# Mutating a nanobody against an Acetobacter DUF551 protein

The target is a DUF551 domain-containing protein from Acetobacter, possibly one domain of it: MTDPRIEAAVEAAWSNTFQFKEGISFPQYQNKSPEASAEFHKAITLALAAADAAAWRPIETAPRNRTDILAKTRADIFPDAHNRSGWNDRYVVIRHEGIVNDGFDMGWSVAAPVGYGGMPDEWFVGWQPLPAPPTGGGNG

The starting binder is a nanobody, numbered sequentially like the target: EVQLVESGGGLVQAGGSLRLSCAASGSLENAEYIGWYRQAPGKQRVVVASINWFDIPRYSNSVKGRFTISRDNAKNTVYLQMNSLKPEDTAVYYCWLLNNDRTEYWGQGTQVTVSS

The predicted pose of the binder on its target:
Amino acid sequence: MTDPRIEAAVEAAWSNTFQFKEGISFPQYQNKSPEASAEFHKAITLALAAADAAAWRPIETAPRNRTDILAKTRADIFPDAHNRSGWNDRYVVIRHEGIVNDGFDMGWSVAAPVGYGGMPDEWFVGWQPLPAPPTGGGNG
Amino acid sequence: EVQLVESGGGLVQAGGSLRLSCAASGSLENAEYIGWYRQAPGKQRVVVASINWFDIPRYSNSVKGRFTISRDNAKNTVYLQMNSLKPEDTAVYYCWLLNNDRTEYWGQGTQVTVSS
């Protein structure tokens, strides 16, 4: 099962490095040199995994201006038997409601009209920016 | 549309206690925050305490340890228990609600006066 992110990265990397020198596309190279093309594909796959692992930033660095971000909740907010333990170890899209007065921290809200706000920094092990939104495209 | 009505204000001597109540006209389930601001004469309105739907309270440094916010969702009511009151707590106290659509709602306010 091929990850479209990996295929896009392989095509971009090939086009910007070897396509000028080799004069062929990556699919043509796969036909010509299957073992070498597999090595290139693997290198890109590993580079993306390393980039993904490095993408997480400390919650303290997140914007406090209601910008939507992706965050990860820590594994132990609630005890396992608690009726809210489903909040443990979750990816959530959140926004910070701001810091007001003399440093009163309003906390984090789920970025949806669901009334889940006021979450403290301590709930989150890290954050990263959201990816670009998907382009709409219906099959008519 | 949410309407907020405060009660429980009054005159009290320093060191005393008051309990403020804020009744909401609708469900608090869509509130990201509900809480209390206060405005002393000639000053800006500032946040005193808030509570979220996880029941996580937050307090300004000037009231931490003395005030306790709580809510009763069945009654659509939020409370502010104010202990060890000081003259600098004298202000109009406003109930405040931030809805999940970013709309703010304010009560009319209740006067708290703490005499020395």

All structures and binding effects here are computed predictions, not measurements.

## Trial 1: I56S and N100Y

In the binder's CDR2, Ile56 rests against target Pro120 and Trp123, while Asn100 in CDR3 grazes target Pro113, Val114 and Gly115. With serine and tyrosine substituted respectively, predicted binding is essentially unchanged, and the starting design remains the running best. Ser56 makes no lasting contact, whereas Tyr100 forms a backbone hydrogen bond with target Gly115. The loss and gain may cancel.

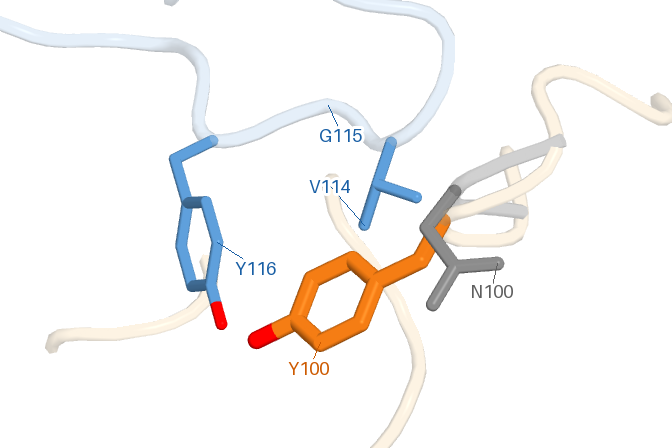
N100Y near target Val114, Gly115 and Tyr116, with the old binder overlaid on the new pose (old side chain gray, new orange, target blue). These views use one predicted model apiece and draw its polar contacts as dashes; only those that persist from model to model count as bonds in the text.

## Trial 2: R58Y

The binder's Arg58, in CDR2, lies against target Phe104 and Pro120. Tyrosine here is predicted to bind far more weakly and is discarded. No reliable pose emerges, but a rigid, neutral ring may suit this spot less than a flexible, positive chain.

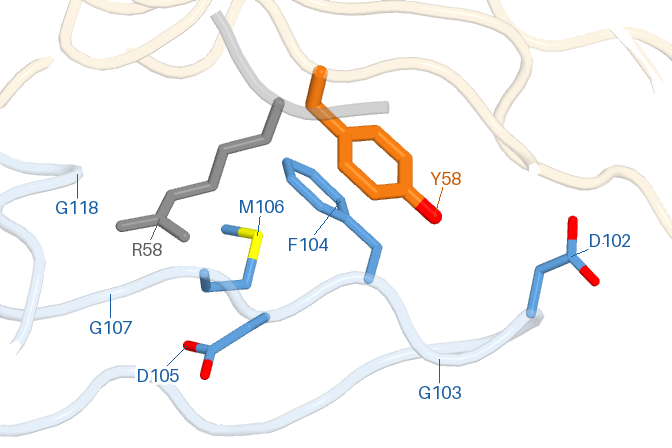
R58Y beside the target stretch from Asp102 to Gly107, and Gly118.

## Trial 3: E29N

Glu29, in the binder's CDR1, has no persistent contact with the target. The asparagine variant ranks level with the running best and is not kept. Asn29 is equally unengaged, which probably explains why removing the charge matters so little.

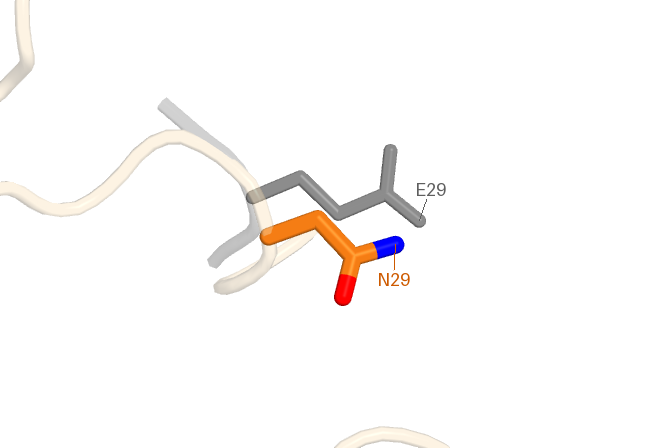
E29N, with the old binder overlaid on the new pose and no target residue near enough to draw.

## Trial 4: N30T

The next binder residue, Asn30, also stays clear of the target. Threonine leaves predicted binding much as it was, so the running best stands. Thr30 only brushes target Gly115, apparently too lightly to count.

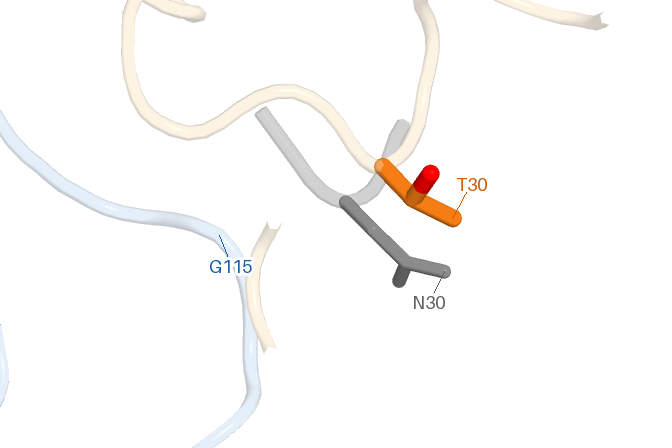
N30T near target Gly115.

## Trial 5: N52R

Asn52, in the binder's CDR2, nestles against target Gly117 and Gly118 and hydrogen-bonds to their backbone. The arginine variant underperforms badly in silico and is dropped. Its placement is uncertain. Glycines allow a close approach to the backbone, probably leaving too little room for a long, charged side chain.

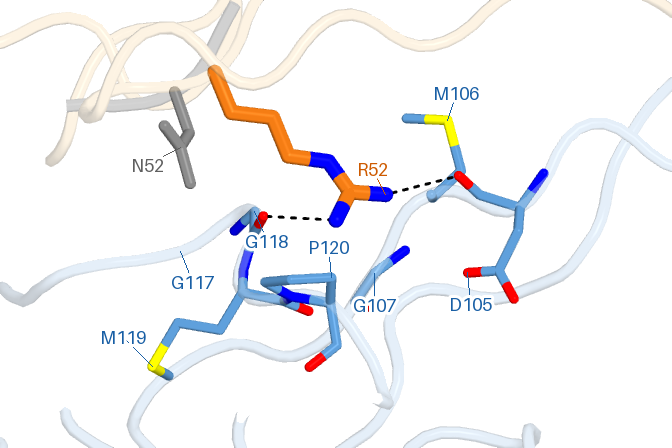
N52R among target Asp105 to Gly107 and Gly117 to Pro120.

## Trial 6: Y33R and N100L

The binder's Tyr33, in CDR1, covers target Met106, Gly117 and Gly118, hydrogen-bonding to the backbone of Met106 and Gly118; binder Asn100 skims target Gly115 and its neighbours. With arginine at 33 and leucine at 100, predicted binding is stronger, and this becomes the running best.

Arg33 keeps the bond to Met106. Leu100 forms a backbone hydrogen bond with Gly115 and sets its nonpolar side chain against target Tyr116. Binder framework residues Ser60 and Asn61 now reach target Asp102, and like-charge pairings between binder Glu32 and target Glu97, and binder Arg102 and target Arg66, disappear. Either mutation, or both, could be responsible.

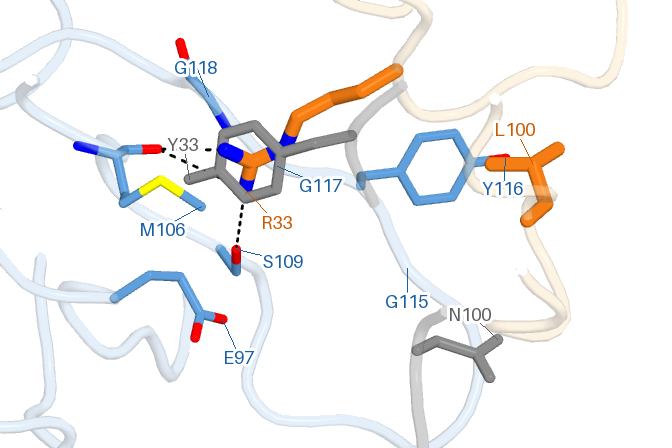
Y33R and N100L with target Glu97, Met106, Ser109 and Gly115 to Gly118.

## Trial 7: R33T

The binder's new Arg33 hydrogen-bonds to the backbone of target Met106. Replacing it with threonine ranks lower, so arginine stays. Thr33 holds no contact, and binder Ser60 leaves target Asp102. Threonine is probably too short to reach the target.

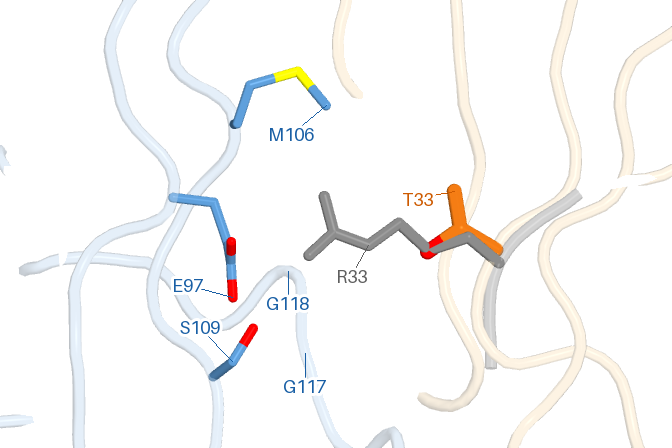
R33T with target Glu97, Met106, Ser109, Gly117 and Gly118.

## Trial 8: F54D and L100I

Phe54, in the binder's CDR2, sits among target Phe78, Arg84, Trp87, Tyr116 and Trp123, while binder Leu100 meets target Gly115 and Tyr116. With aspartate at 54 and isoleucine at 100, predicted binding is much weaker, and neither is retained. The complex cannot be modelled with confidence. Burying a charge among aromatic rings is a plausible cause, though isoleucine's branching near the backbone may contribute.

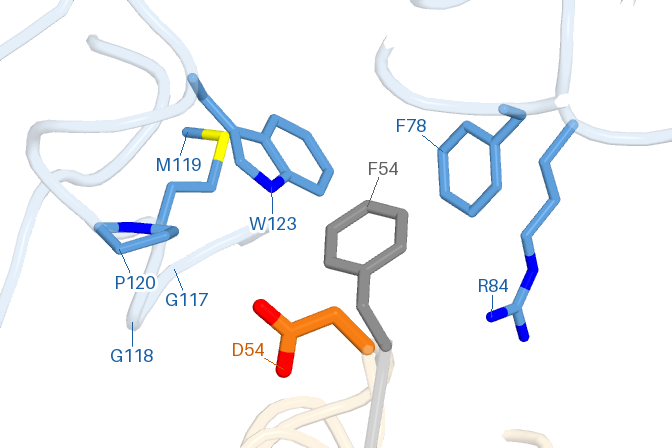
F54D overlaid on the earlier design's pose, with target Phe78, Arg84, Gly117 to Pro120 and Trp123.

## Trial 9: F54Q

Binder Phe54, in the same aromatic pocket of the target, now changes alone to glutamine. This variant ranks far lower and is rejected. It too lacks a dependable pose. Since a neutral polar residue also fares poorly, the pocket seems to need the ring's nonpolar surface.

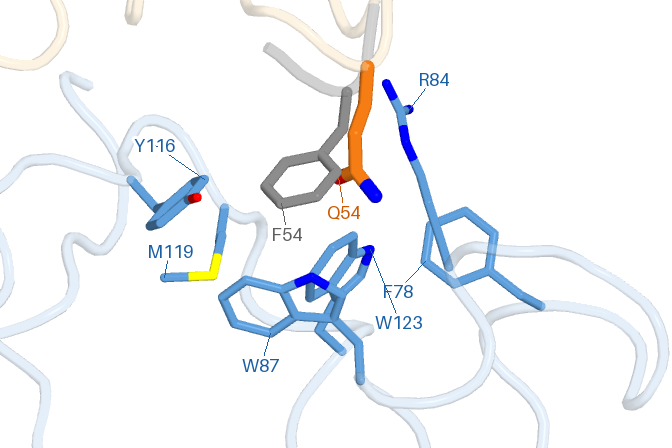
F54Q overlaid on the earlier design's pose, with target Phe78, Arg84, Trp87, Tyr116, Met119 and Trp123.

## Trial 10: S50D

Ser50, in the binder's CDR2, makes glancing contact with target Phe104. Aspartate is predicted to bind much more weakly, so serine remains. Asp50 presses against Phe104, and binder Ser60 loses target Asp102. The closer contact probably shields the carboxylate from water without offering it a partner.

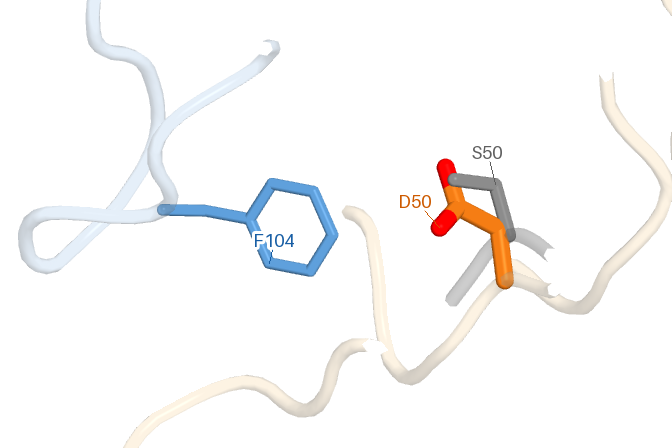
S50D beside target Phe104.

## Trial 11: E32D

The binder's Glu32, in CDR1, runs along target Gly115, Tyr116 and Gly117, hydrogen-bonding to the Gly117 backbone. The aspartate variant outperforms the running best in silico and replaces it. Asp32 keeps that bond and the Tyr116 contact, while binder Arg33 gains a salt bridge with target Glu97 and binder Trp53 reaches target Met119. The shorter acid may let CDR1 settle more favourably against the target.

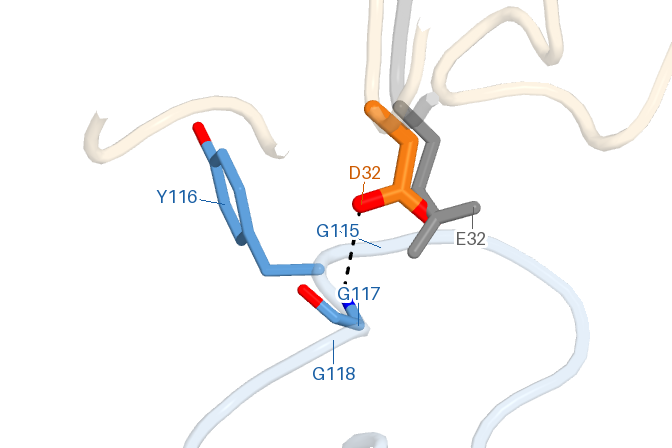
E32D along target Gly115 to Gly118.

## Trial 12: N52K

Binder Asn52, still bonded to the backbone of target Gly117 and Gly118, becomes lysine. Predicted binding is far weaker, and asparagine is retained. Lys52 bonds to Gly117 and touches target Tyr116 but loses Gly118. Binder Trp53 also gives up its bond to target Arg84 and its contacts with Trp87 and Tyr116. As with arginine, a long side chain seems not to fit, here disturbing its neighbour.

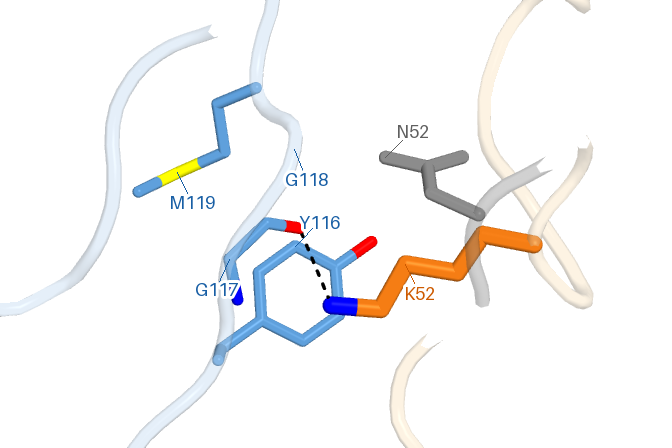
N52K beside target Tyr116 to Met119.

## Trial 13: Y59W

Tyr59, in the binder's CDR2, only skirts target Gly103 and Phe104. Tryptophan makes no appreciable difference in silico and is not adopted. Trp59 still merely grazes Phe104, so its larger ring appears to go unused.

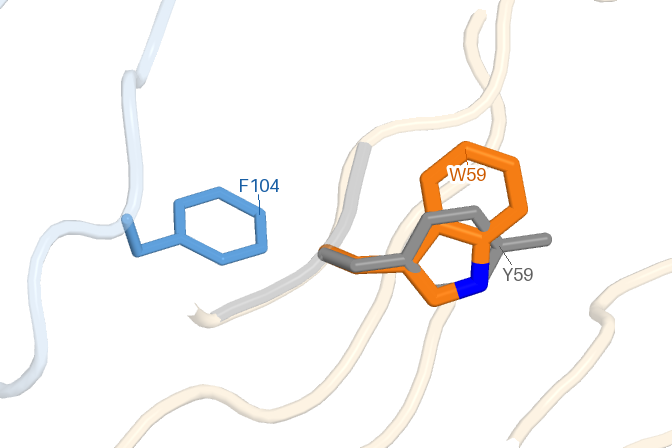
Y59W near target Phe104.

## Trial 14: R58K

Binder Arg58 now lies against target Phe104 and Met106, forms a salt bridge with Asp105, and hydrogen-bonds to the backbone of Asp105, Gly118 and Met119. The lysine variant ranks about equally, leaving the running best unchanged. Lys58 contacts Phe104, Met106 and Gly118 without those polar bonds. Given the tyrosine result, a long, flexible, positive side chain may matter more than any particular bond.

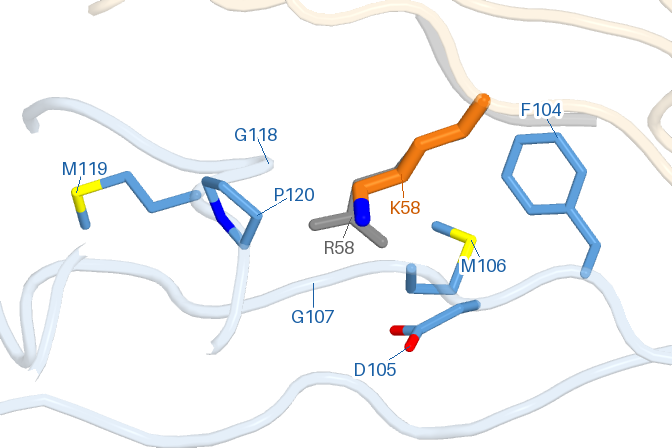
R58K between target Phe104 to Gly107 and Gly118 to Pro120.

## Trial 15: W53F

Trp53, in the binder's CDR2, touches target Arg84, Trp87, Tyr116, Met119 and Trp123. It hydrogen-bonds to the Gly117 backbone and, through its own backbone, to Arg84. The phenylalanine variant is predicted to bind more tightly and becomes the running best. Phe53 keeps only the Arg84 and Tyr116 interactions, but binder Phe54 picks up contacts with Arg84, Trp87 and Tyr116. The smaller ring probably leaves its neighbour more room in the pocket.

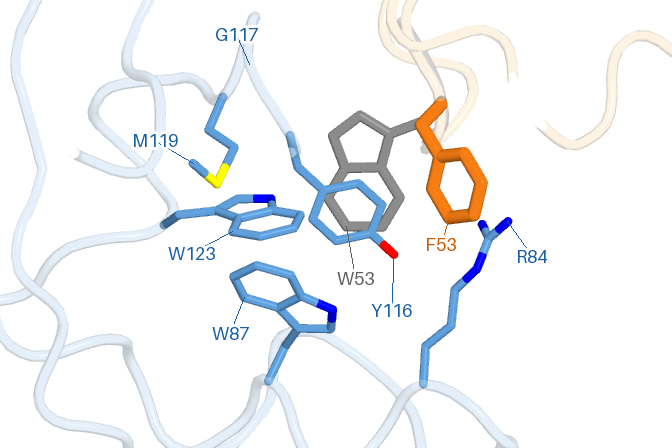
W53F among target Arg84, Trp87, Tyr116, Gly117, Met119 and Trp123.

## Trial 16: D32W

The binder's Asp32 sits against target Tyr116 and bonds to the Gly117 backbone. Tryptophan underperforms by a wide margin in silico and is set aside. No convincing pose results, but the outcome fits the earlier preference for aspartate over glutamate: space here seems tight.

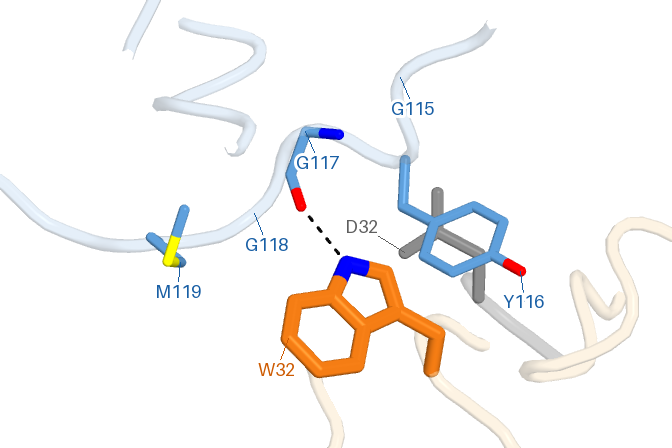
D32W beside target Gly115 to Met119.

## Trial 17: R33Y and Y59P

Binder Arg33 pairs with target Glu97, bonds to the Met106 backbone and touches Gly117; binder Tyr59 brushes target Phe104. With tyrosine at 33 and proline at 59, predicted binding is weaker, and the running best holds.

Tyr33 recovers its original contacts but cannot form the salt bridge, and Glu97 pairs with binder Arg102 instead. Pro59 hardly meets Phe104, while binder Arg58 loses target Met106 and binder Ser60 loses target Asp102. Removing arginine, constraining the backbone with proline, or both could explain the decline.

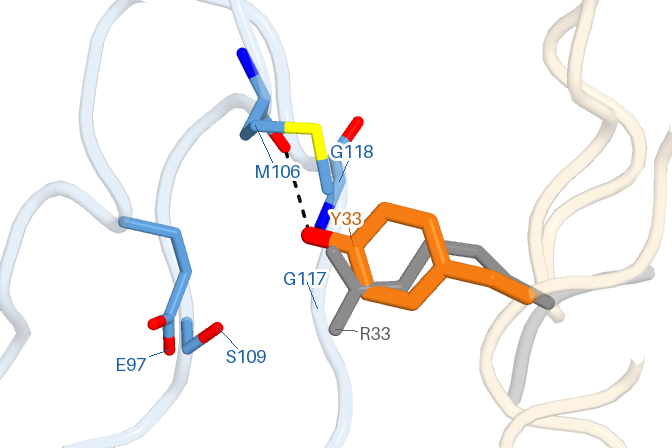
R33Y with target Glu97, Met106, Ser109, Gly117 and Gly118.

## The final design

The overall best, from trial 15, carries E32D, Y33R, W53F and N100L. It ranks far higher than the starting design in silico, and its interface is predicted with moderate confidence.

Its sequence is: EVQLVESGGGLVQAGGSLRLSCAASGSLENADRIGWYRQAPGKQRVVVASINFFDIPRYSNSVKGRFTISRDNAKNTVYLQMNSLKPEDTAVYYCWLLNLDRTEYWGQGTQVTVSS

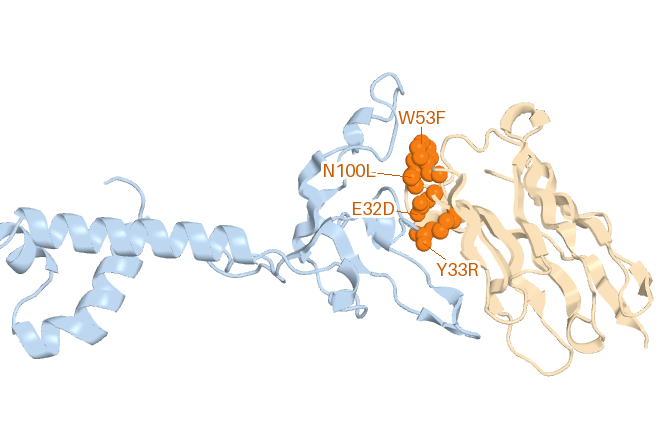
The final complex, with the target pale blue, the binder pale orange and the side chains that differ from the start as orange spheres.

## What this target wants from a binder

The predictions favour phenylalanine at binder position 54, filling the target pocket lined by Phe78, Arg84, Trp87, Tyr116 and Trp123, with phenylalanine rather than tryptophan beside it at 53. Against the exposed backbone of target Gly117 and Gly118, they favour short hydrogen-bonding side chains: Asp32 and Asn52.

Long, positive residues suit binder positions 33, where arginine reaches target Glu97, and 58, where arginine or lysine lies along target Phe104 and Met106. Binder Leu100 meets target Tyr116, although its contribution is never isolated. The framework completes the modelled interface, with Val46 and Val47 against target Asn101 and Phe104, and Ser60 to Ser62 around target Asp102.

The predictions disfavour bulk at binder positions 32 and 52, polar residues at 54, an acid at 50, a short side chain at 33 and tyrosine at 58. The single mutations at peripheral positions 29, 30 and 59 change little.